The target is a PqqD family protein from Nitrogeniibacter.

Target sequence: MTDPVLASVGARAACVAIHPGRSLALSPEWQEDEPSILFDRNSGDYWVIAPTARQWIEHLMHSAHAIPAEFLIEAVPPEVRDDAETALKQLIKLDIFRDSSD

Starting binder sequence: NGYYFYIDDKGNLVKSWRPKGKLPPKKTFLKWLRRIKEFVESKDVSEEEKKKVRKKLKKNLKIYLKEKKKEEKQQ

The predicted pose of the binder on its target:
Amino acid sequence: MTDPVLASVGARAACVAIHPGRSLALSPEWQEDEPSILFDRNSGDYWVIAPTARQWIEHLMHSAHAIPAEFLIEAVPPEVRDDAETALKQLIKLDIFRDSSD
Amino acid sequence: NGYYFYIDDKGNLVKSWRPKGKLPPKKTFLKWLRRIKEFVESKDVSEEEKKKVRKKLKKNLKIYLKEKKKEEKQQ
Repeated sequence: MTDPVLASVGARAACVAIHPGRSLALSPEWQEDEPSILFDRNSGDYWVIAPTARQWIEHLMHSAHAIPAEFLIEAVPPEVRDDAETALKQLIKLDIFRDSSD
Repeated sequence: NGYYFYIDDKGNLVKSWRPKGKLPPKKTFLKWLRRIKEFVESKDVSEEEKKKVRKKLKKNLKIYLKEKKKEEKQQ
């Protein structure tokens, strides 16, 4: 069997969806590549989010199913994938996304 | 939550209470506070939820001003 580090890496969420406790709204895109505002109607929480996070949220809001986390990460350029991994973990930690096995 | 906002030079989501870099200029910070207020006020949500957002924005402004003065004193 391979080492425990490989098992630890496999702890990344397999799929993600919008957290079911959220009712999200996105601000308009004011200028190309400018950040957007994400607002949760249920809590009154808001965040200023990067265009990549906006694209992920829009995709999940229009999807009937959880989406493999790999698809979100692979959609960004390789040189910023570490930043994308960090953003994904933060979105889960903030209960904006939910870790889902499907 | 979103009561602290910080937009780094790449436009990334706020990760920290206390970013290591310089705080945004006051004009930039106030622009974003206004955008948040106007966007939330346009939503079909209760007046109670709108009050919560106004309170968070007021708190964020107080914190920003305090931290900005500390930054300027170190010049």

Every structure and every change in binding described here comes from computer prediction, with nothing measured in a lab.

## Mutant 1: position 43

In the starting binder, the first incumbent, loop residue K43 rests against the target's F39. What would you expect from swapping K to L at position 43?

Expect much stronger binding, according to the prediction. L43 touches the target's A25 as well as its F39, and the binder shifts: its V53 reaches the target's F39, while its own F39 loses that contact. Leucine probably suits this nonpolar patch better than a charged lysine. This mutant becomes the incumbent.

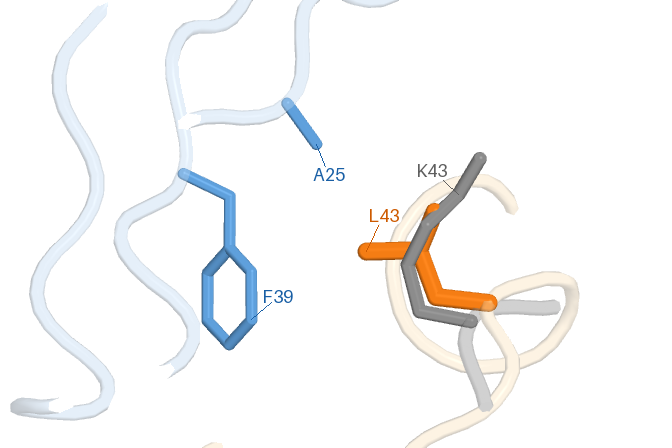
K to L at binder position 43 beside the target's A25 and F39, with the old side chain in gray, the new one in orange and target residues in blue. These views use one predicted model apiece and draw its polar contacts as dashes; the text counts only contacts that most of the models share.

## Mutant 2: positions 35 and 49

The binder's R35, in helix 1, lies against the target's W30 and forms a salt bridge with E34. Its E49, in helix 2, only grazes the target's R41, S43 and G44. How would you summarise the effect of R to Y at position 35 together with E to D at position 49?

Predicted binding is greatly reduced. Y35 hydrogen-bonds to the target's S27 and P28 backbone and touches W30 and I37, while D49 just brushes R41. The salt bridge is gone, and the binder's W32 leaves the target's W30. These losses may outweigh the new contacts, but neither swap can be blamed alone.

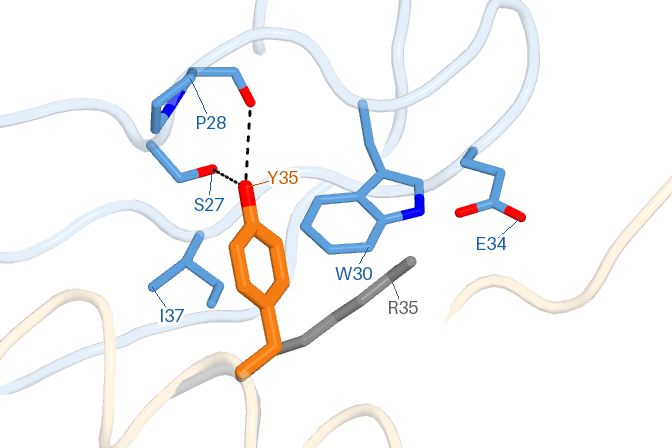
R to Y at position 35, with the target's S27, P28, W30, E34 and I37.

## Mutant 3: position 57

The binder's L57, in helix 2, leans on the target's Y46. Would you classify L to F at position 57 as enhancing, neutral or detrimental?

Detrimental to predicted affinity. F57 makes no lasting contact with the target. Although both side chains are hydrophobic, the larger, rigid ring probably cannot settle where leucine does.

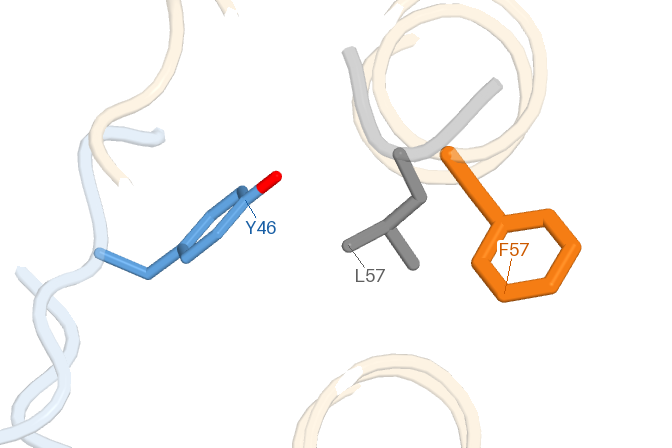
L to F at position 57, with the target's Y46.

## Mutant 4: position 36

The binder's I36, in helix 1, sits against the target's I37 and Y46. Is I to M at position 36 predicted to strengthen or weaken binding?

It is predicted to weaken it. M36 keeps the same partners. The binder's F39 regains the target's F39, but L43 loses the target's A25. Flexible methionine may fill the space less snugly than branched isoleucine, though the contacts do not settle this.

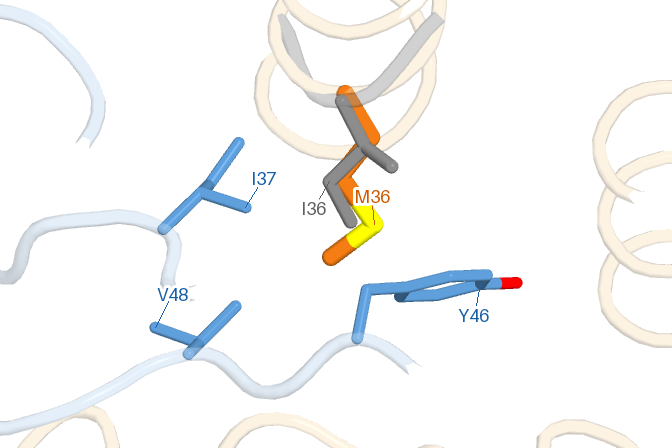
I to M at position 36, with the target's I37, Y46 and V48.

## Mutant 5: position 43

The incumbent's L43 covers the target's A25 and F39. Is L to S at position 43 harmful or helpful?

Very harmful, the prediction suggests. S43 hardly reaches the target's F39, and a new contact between the binder's V53 and the target's G44 does not compensate. With leucine ahead of both lysine and serine, this site seems to want a sizeable nonpolar side chain.

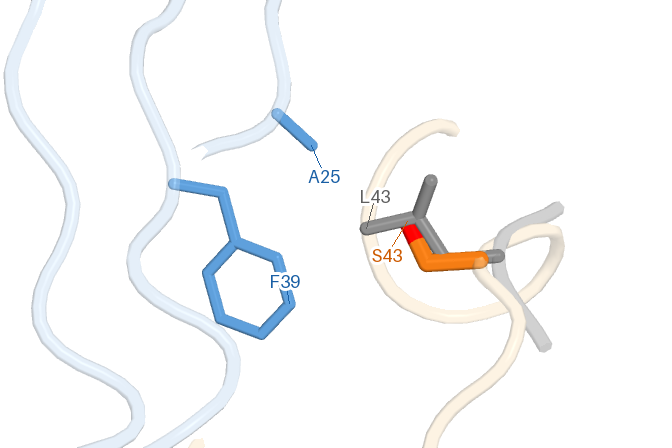
L to S at position 43, with the target's A25 and F39.

## Mutant 6: positions 6 and 35

The binder's loop residue Y6 touches the target's V48 and I49, while R35 engages W30 and E34. True or false: Y to F at position 6 plus R to P at position 35 would cost the binder some binding.

True, and the predicted loss is large. No reliable bound arrangement emerges. Proline removes the charge that pairs with the target's E34 and could distort helix 1, making it the likelier culprit, but the swaps are not tested separately.

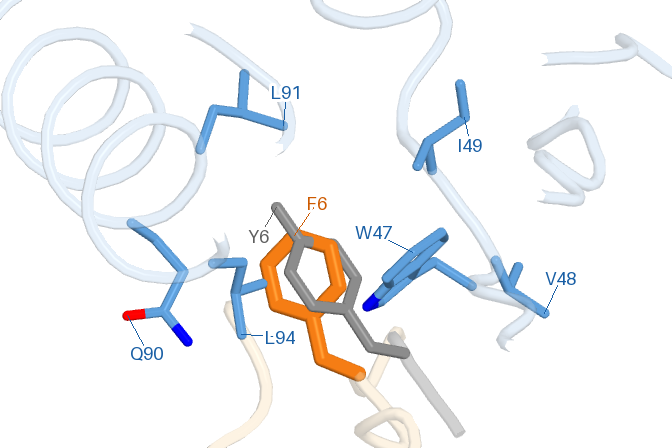
Y to F at position 6, overlaid on the incumbent's pose, with target residues including W47, V48 and I49.

## Mutant 7: position 56

The binder's K56, in helix 2, forms a salt bridge with the target's D45, hydrogen-bonds to the G44 backbone and lies along Y46. What would you expect from K to L at position 56?

Expect weaker binding in the model. L56 keeps only the contact with Y46, although the binder's F39 picks up the target's F39. Leucine can imitate lysine's hydrocarbon stem but not its charged tip, which probably matters beside the acidic D45.

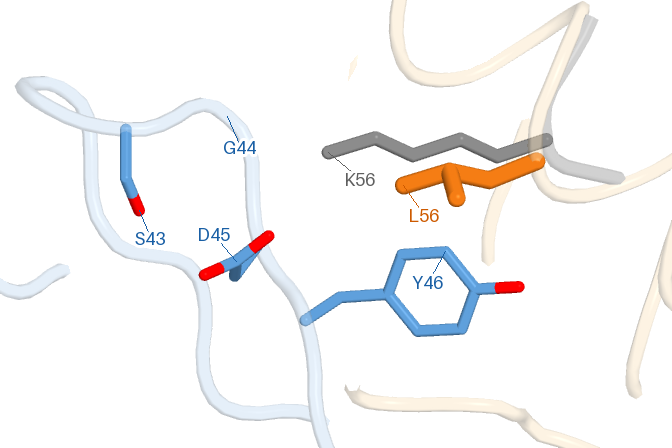
K to L at position 56, with the target's S43, G44, D45 and Y46.

## Mutant 8: positions 35 and 39

In helix 1, the binder's R35 meets the target's W30 and E34, and its F39 nestles among A25, L26, S27 and I37. How would you summarise the effect of R to N at position 35 with F to Y at position 39?

Computed binding is sharply reduced, and the binder finds no convincing placement. Asparagine cannot form the salt bridge, and tyrosine brings a hydroxyl into a largely nonpolar site. Either or both could be responsible.

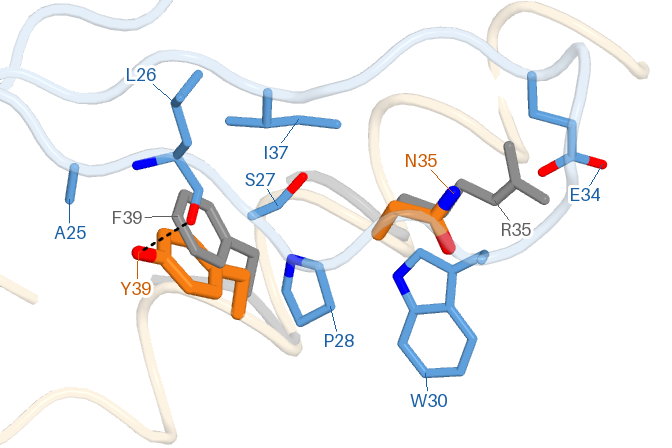
R to N at position 35 and F to Y at position 39, with target residues including A25, L26, S27, W30, E34 and I37.

## Mutant 9: position 39

The incumbent's F39 contacts the target's A25, L26, S27 and I37. Is F to S at position 39, on its own, enhancing, neutral or detrimental?

Strongly detrimental, as modelled. The complex cannot be placed with any confidence. Small, polar serine would leave the patch uncovered, so the phenyl ring is probably a main anchor.

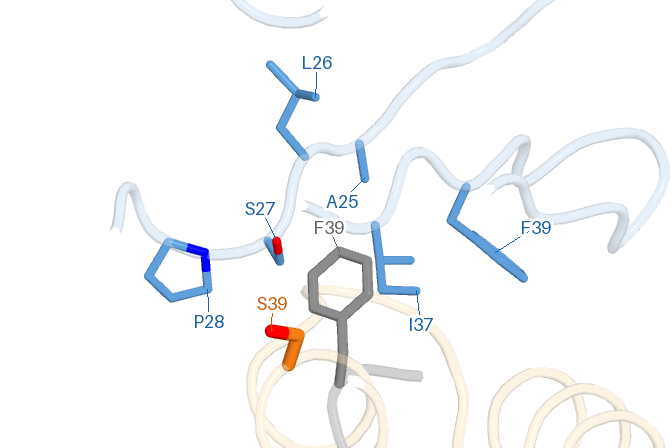
F to S at position 39, with the target's A25, L26, S27, P28, I37 and F39.

## Mutant 10: position 4

The binder's loop residue Y4 rests on the target's P35 and A50. Is Y to K at position 4 predicted to strengthen or weaken binding?

Neither; predicted binding stays about the same. K4 holds no steady contact, and the binder repositions. The tyrosine's contacts appear dispensable, but with no gain the swap is not kept.

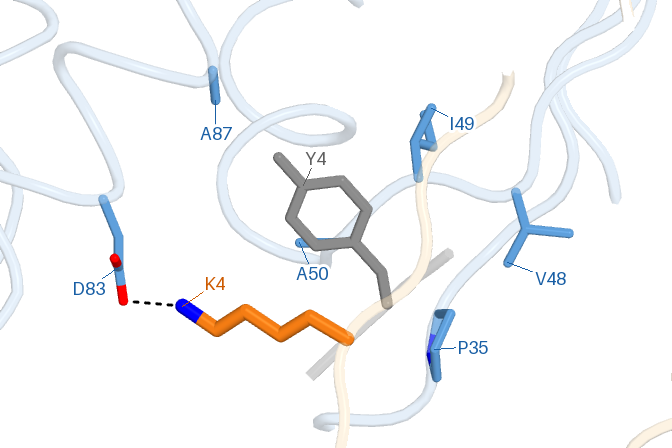
Y to K at position 4, with target residues including P35, V48, I49 and A50.

## Mutant 11: position 36

The incumbent's I36 lies against the target's I37 and Y46. Is I to S at position 36 harmful or helpful?

Harmful, going by the prediction. S36 still touches both residues, in a shifted pose, but probably buries less nonpolar surface. Since methionine also falls short, shape seems to matter along with hydrophobicity.

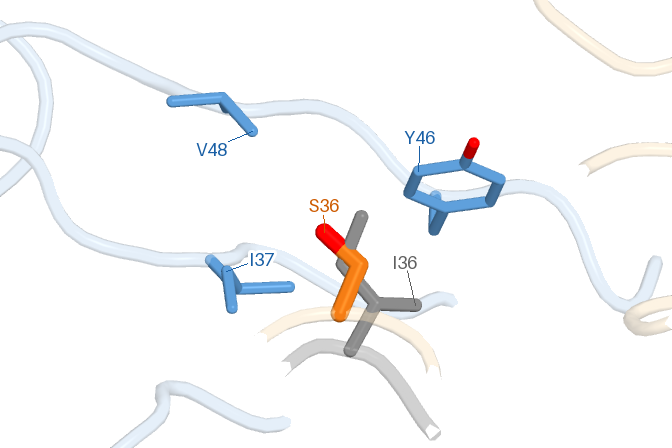
I to S at position 36, with the target's I37, Y46 and V48.

## Mutant 12: positions 36 and 49

The binder's I36 meets the target's I37 and Y46, while E49 skims R41, S43 and G44. True or false: I to D at position 36 with E to R at position 49 would cost the binder some binding.

True; much of the predicted binding is lost, and no dependable pose remains. Aspartate would bury a charge against nonpolar side chains, and arginine could repel the target's R41. Their shares of the loss are unknown.

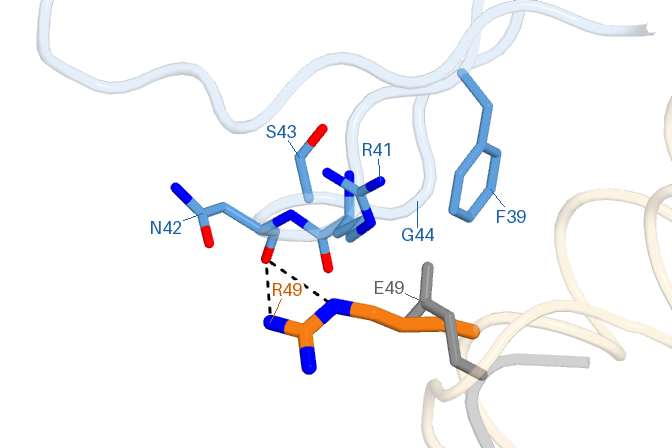
E to R at position 49, with the target's F39, R41, N42, S43 and G44.

## Mutant 13: positions 6 and 32

The binder's Y6 touches the target's V48 and I49, and W32, in helix 1, spreads across W30, P35, I37 and V48. What would you expect from Y to L at position 6 with W to I at position 32?

Expect roughly unchanged binding in the model. L6 and I32 each only graze the target's V48. The contacts do not explain why giving up so much packing costs so little. The incumbent stays.

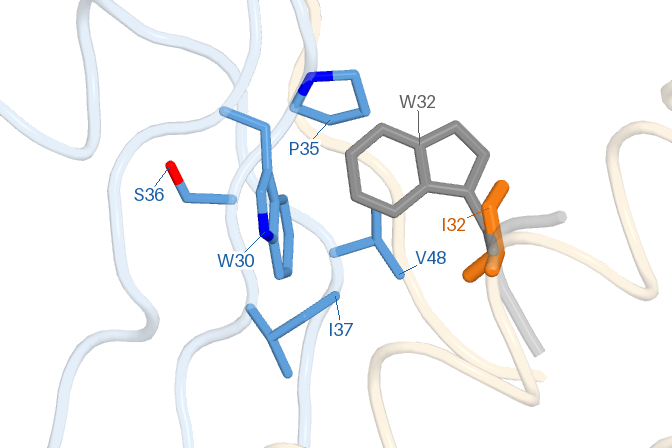
W to I at position 32, with the target's W30, P35, S36, I37 and V48.

## Mutant 14: position 36

The incumbent still has I36 against the target's I37 and Y46. How would you summarise the effect of I to P at position 36?

Predicted binding is reduced. P36 retains both partners, and the binder's F39 even adds the target's P28 and F39. Proline may strain the helix and, like methionine and serine, fail to reproduce isoleucine's fit.

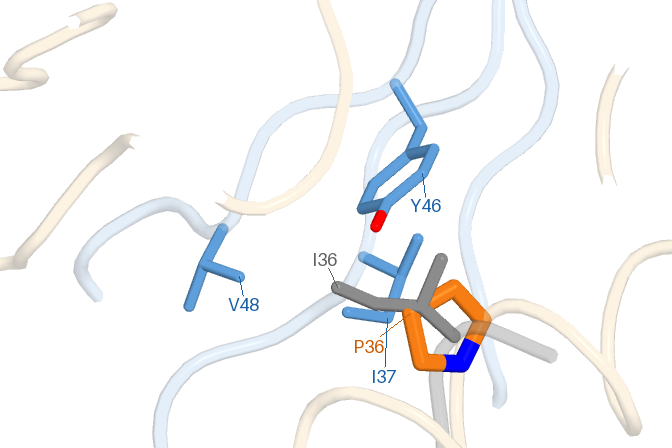
I to P at position 36, with the target's I37, Y46 and V48.

## Mutant 15: position 49

The binder's E49 makes only glancing contact with the target's R41, S43 and G44. Is E to L at position 49 enhancing, neutral or detrimental?

Enhancing, by the computed result. L49 settles against the target's F39, R41 and G44. Elsewhere, the binder's F5 reaches the target's I49, and its K52 hydrogen-bonds to the target's S43 backbone. Leucine probably extends the nonpolar cover over the target's F39, and can also lie along an arginine's hydrocarbon stem. This mutant becomes the incumbent, carrying L43 and L49.

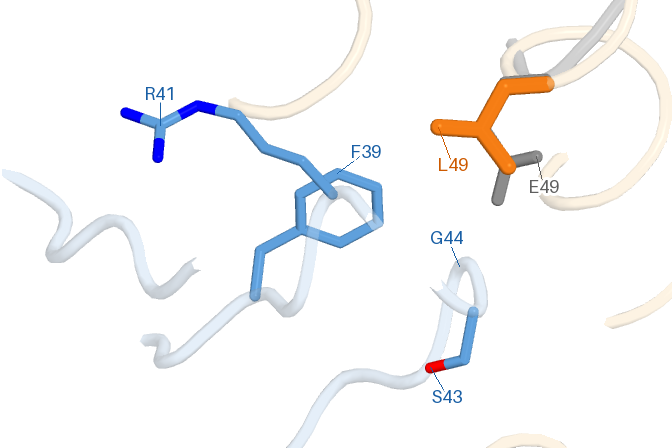
E to L at position 49, with the target's F39, R41, S43 and G44.

## Mutant 16: position 13

In the incumbent, loop residue L13 has no consistent contact with the target. Is L to I at position 13 predicted to strengthen or weaken binding?

Neither; the prediction hardly moves. I13 also stays clear, while the pose shifts and the binder's F5 loses the target's I49. A conservative swap away from the surface probably has little to offer, and L13 stays.

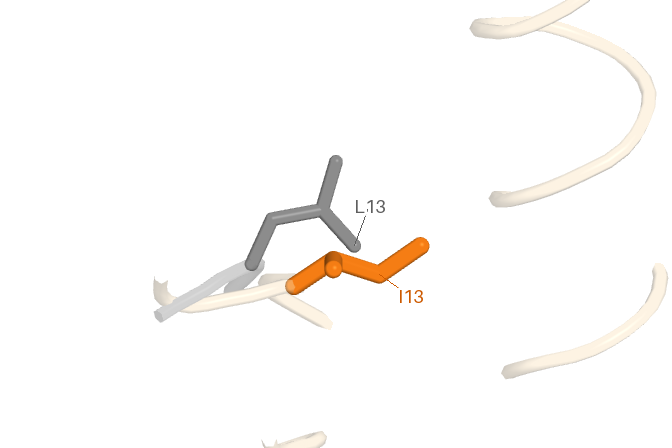
L to I at position 13, with no target residue near enough to draw.

## Mutant 17: position 52

The binder's K52, in helix 2, hydrogen-bonds to the backbone of the target's S43. Is K to L at position 52 harmful or helpful?

Neither, apparently, for predicted binding. L52 just brushes S43, the binder shifts, and its F5 comes off the target's I49. The hydrogen bond seems to contribute little, perhaps because water competes for it. The swap is dropped.

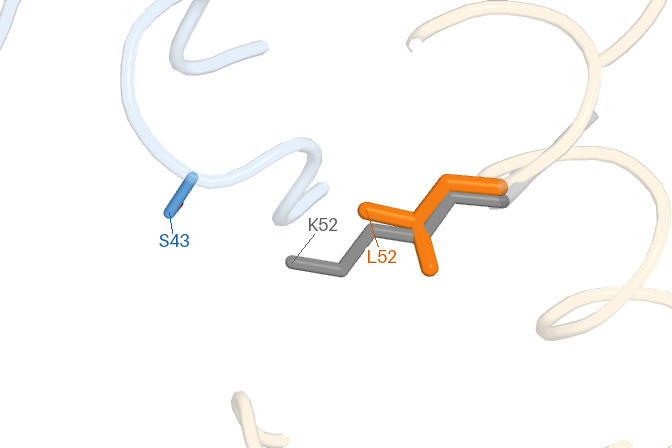
K to L at position 52, with the target's S43.

## Mutant 18: positions 15 and 60

The binder's loop residue K15 has no stable target contact, and N60, in helix 2, hydrogen-bonds to the target's Y46. True or false: K to L at position 15 with N to T at position 60 would cost the binder some binding.

False; it gains predicted binding. L15 lies on the target's V48 and I49, and T60 preserves the bond to Y46. In the shifted pose, the binder's N12 touches the target's D45, and both N12 and the L13 backbone hydrogen-bond to the Y46 backbone. The binder's F5 loses I49, and K56 loses its bond to G44.

Leucine may draw this loop against the target's strand, though neither swap can be credited alone. Both pass into the new incumbent.

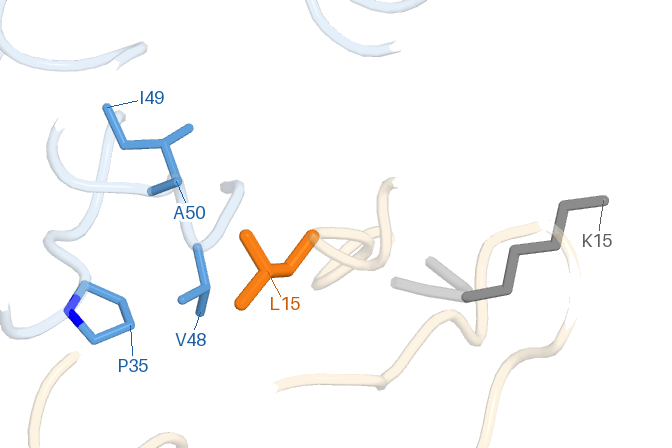
K to L at position 15, with the earlier binder overlaid on the mutant's pose beside the target's P35, V48, I49 and A50.

## Mutant 19: position 1

The binder's N1, at the tip of the chain, makes no sustained contact with the target. What would you expect from N to Q at position 1?

Expect about the same predicted binding. Q1 is equally detached, so lengthening this polar side chain probably changes little. The incumbent stays.

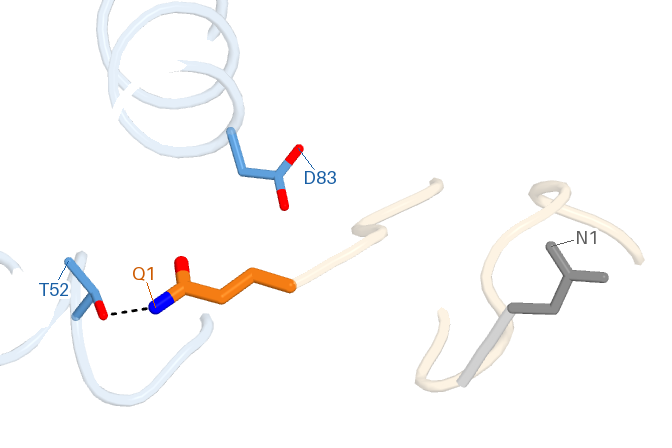
N to Q at position 1, with the earlier binder overlaid on the mutant's pose beside the target's T52 and D83.

## The final design

The best design overall is mutant 18, with leucine at positions 15, 43 and 49 and threonine at 60. Its interface is modelled confidently, and it is predicted to bind far better than the starting binder.

Final binder sequence: NGYYFYIDDKGNLVLSWRPKGKLPPKKTFLKWLRRIKEFVESLDVSEELKKKVRKKLKKTLKIYLKEKKKEEKQQ

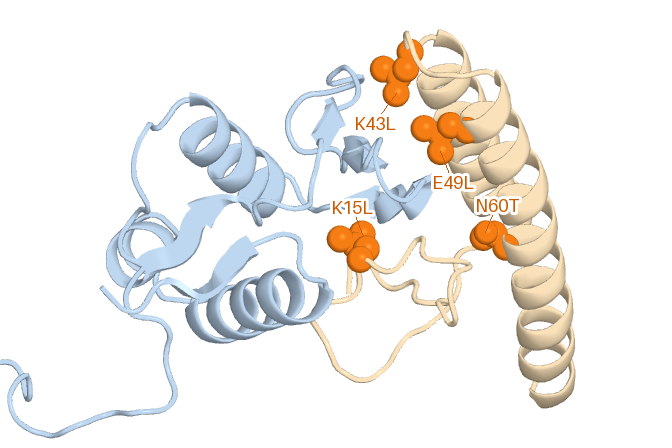
The whole final complex, with the target in pale blue, the binder in pale orange and side chains that differ from the start as orange spheres.

## What this target wants

The predictions favor well-fitted nonpolar side chains over the target's A25, I37, F39 and Y46: phenylalanine at binder position 39, isoleucine at 36, and leucine at 43, 49 and 57. They also favor L15 and T60 as a pair, with the binder's loop bonded along the target's Y46 to V48 strand.

Positive charge is favored opposite the target's acidic residues: K56 for D45, and probably R35 for E34, though R35 is only ever replaced alongside another swap. Binder positions 1, 4, 13 and 52, and 6 and 32 together, tolerate the swaps tried.

The predictions argue against small polar residues at 36, 39 and 43, methionine or proline at 36, phenylalanine at 57 and leucine at 56. Added hydrophobicity appears to help only where it fits and displaces no salt bridge.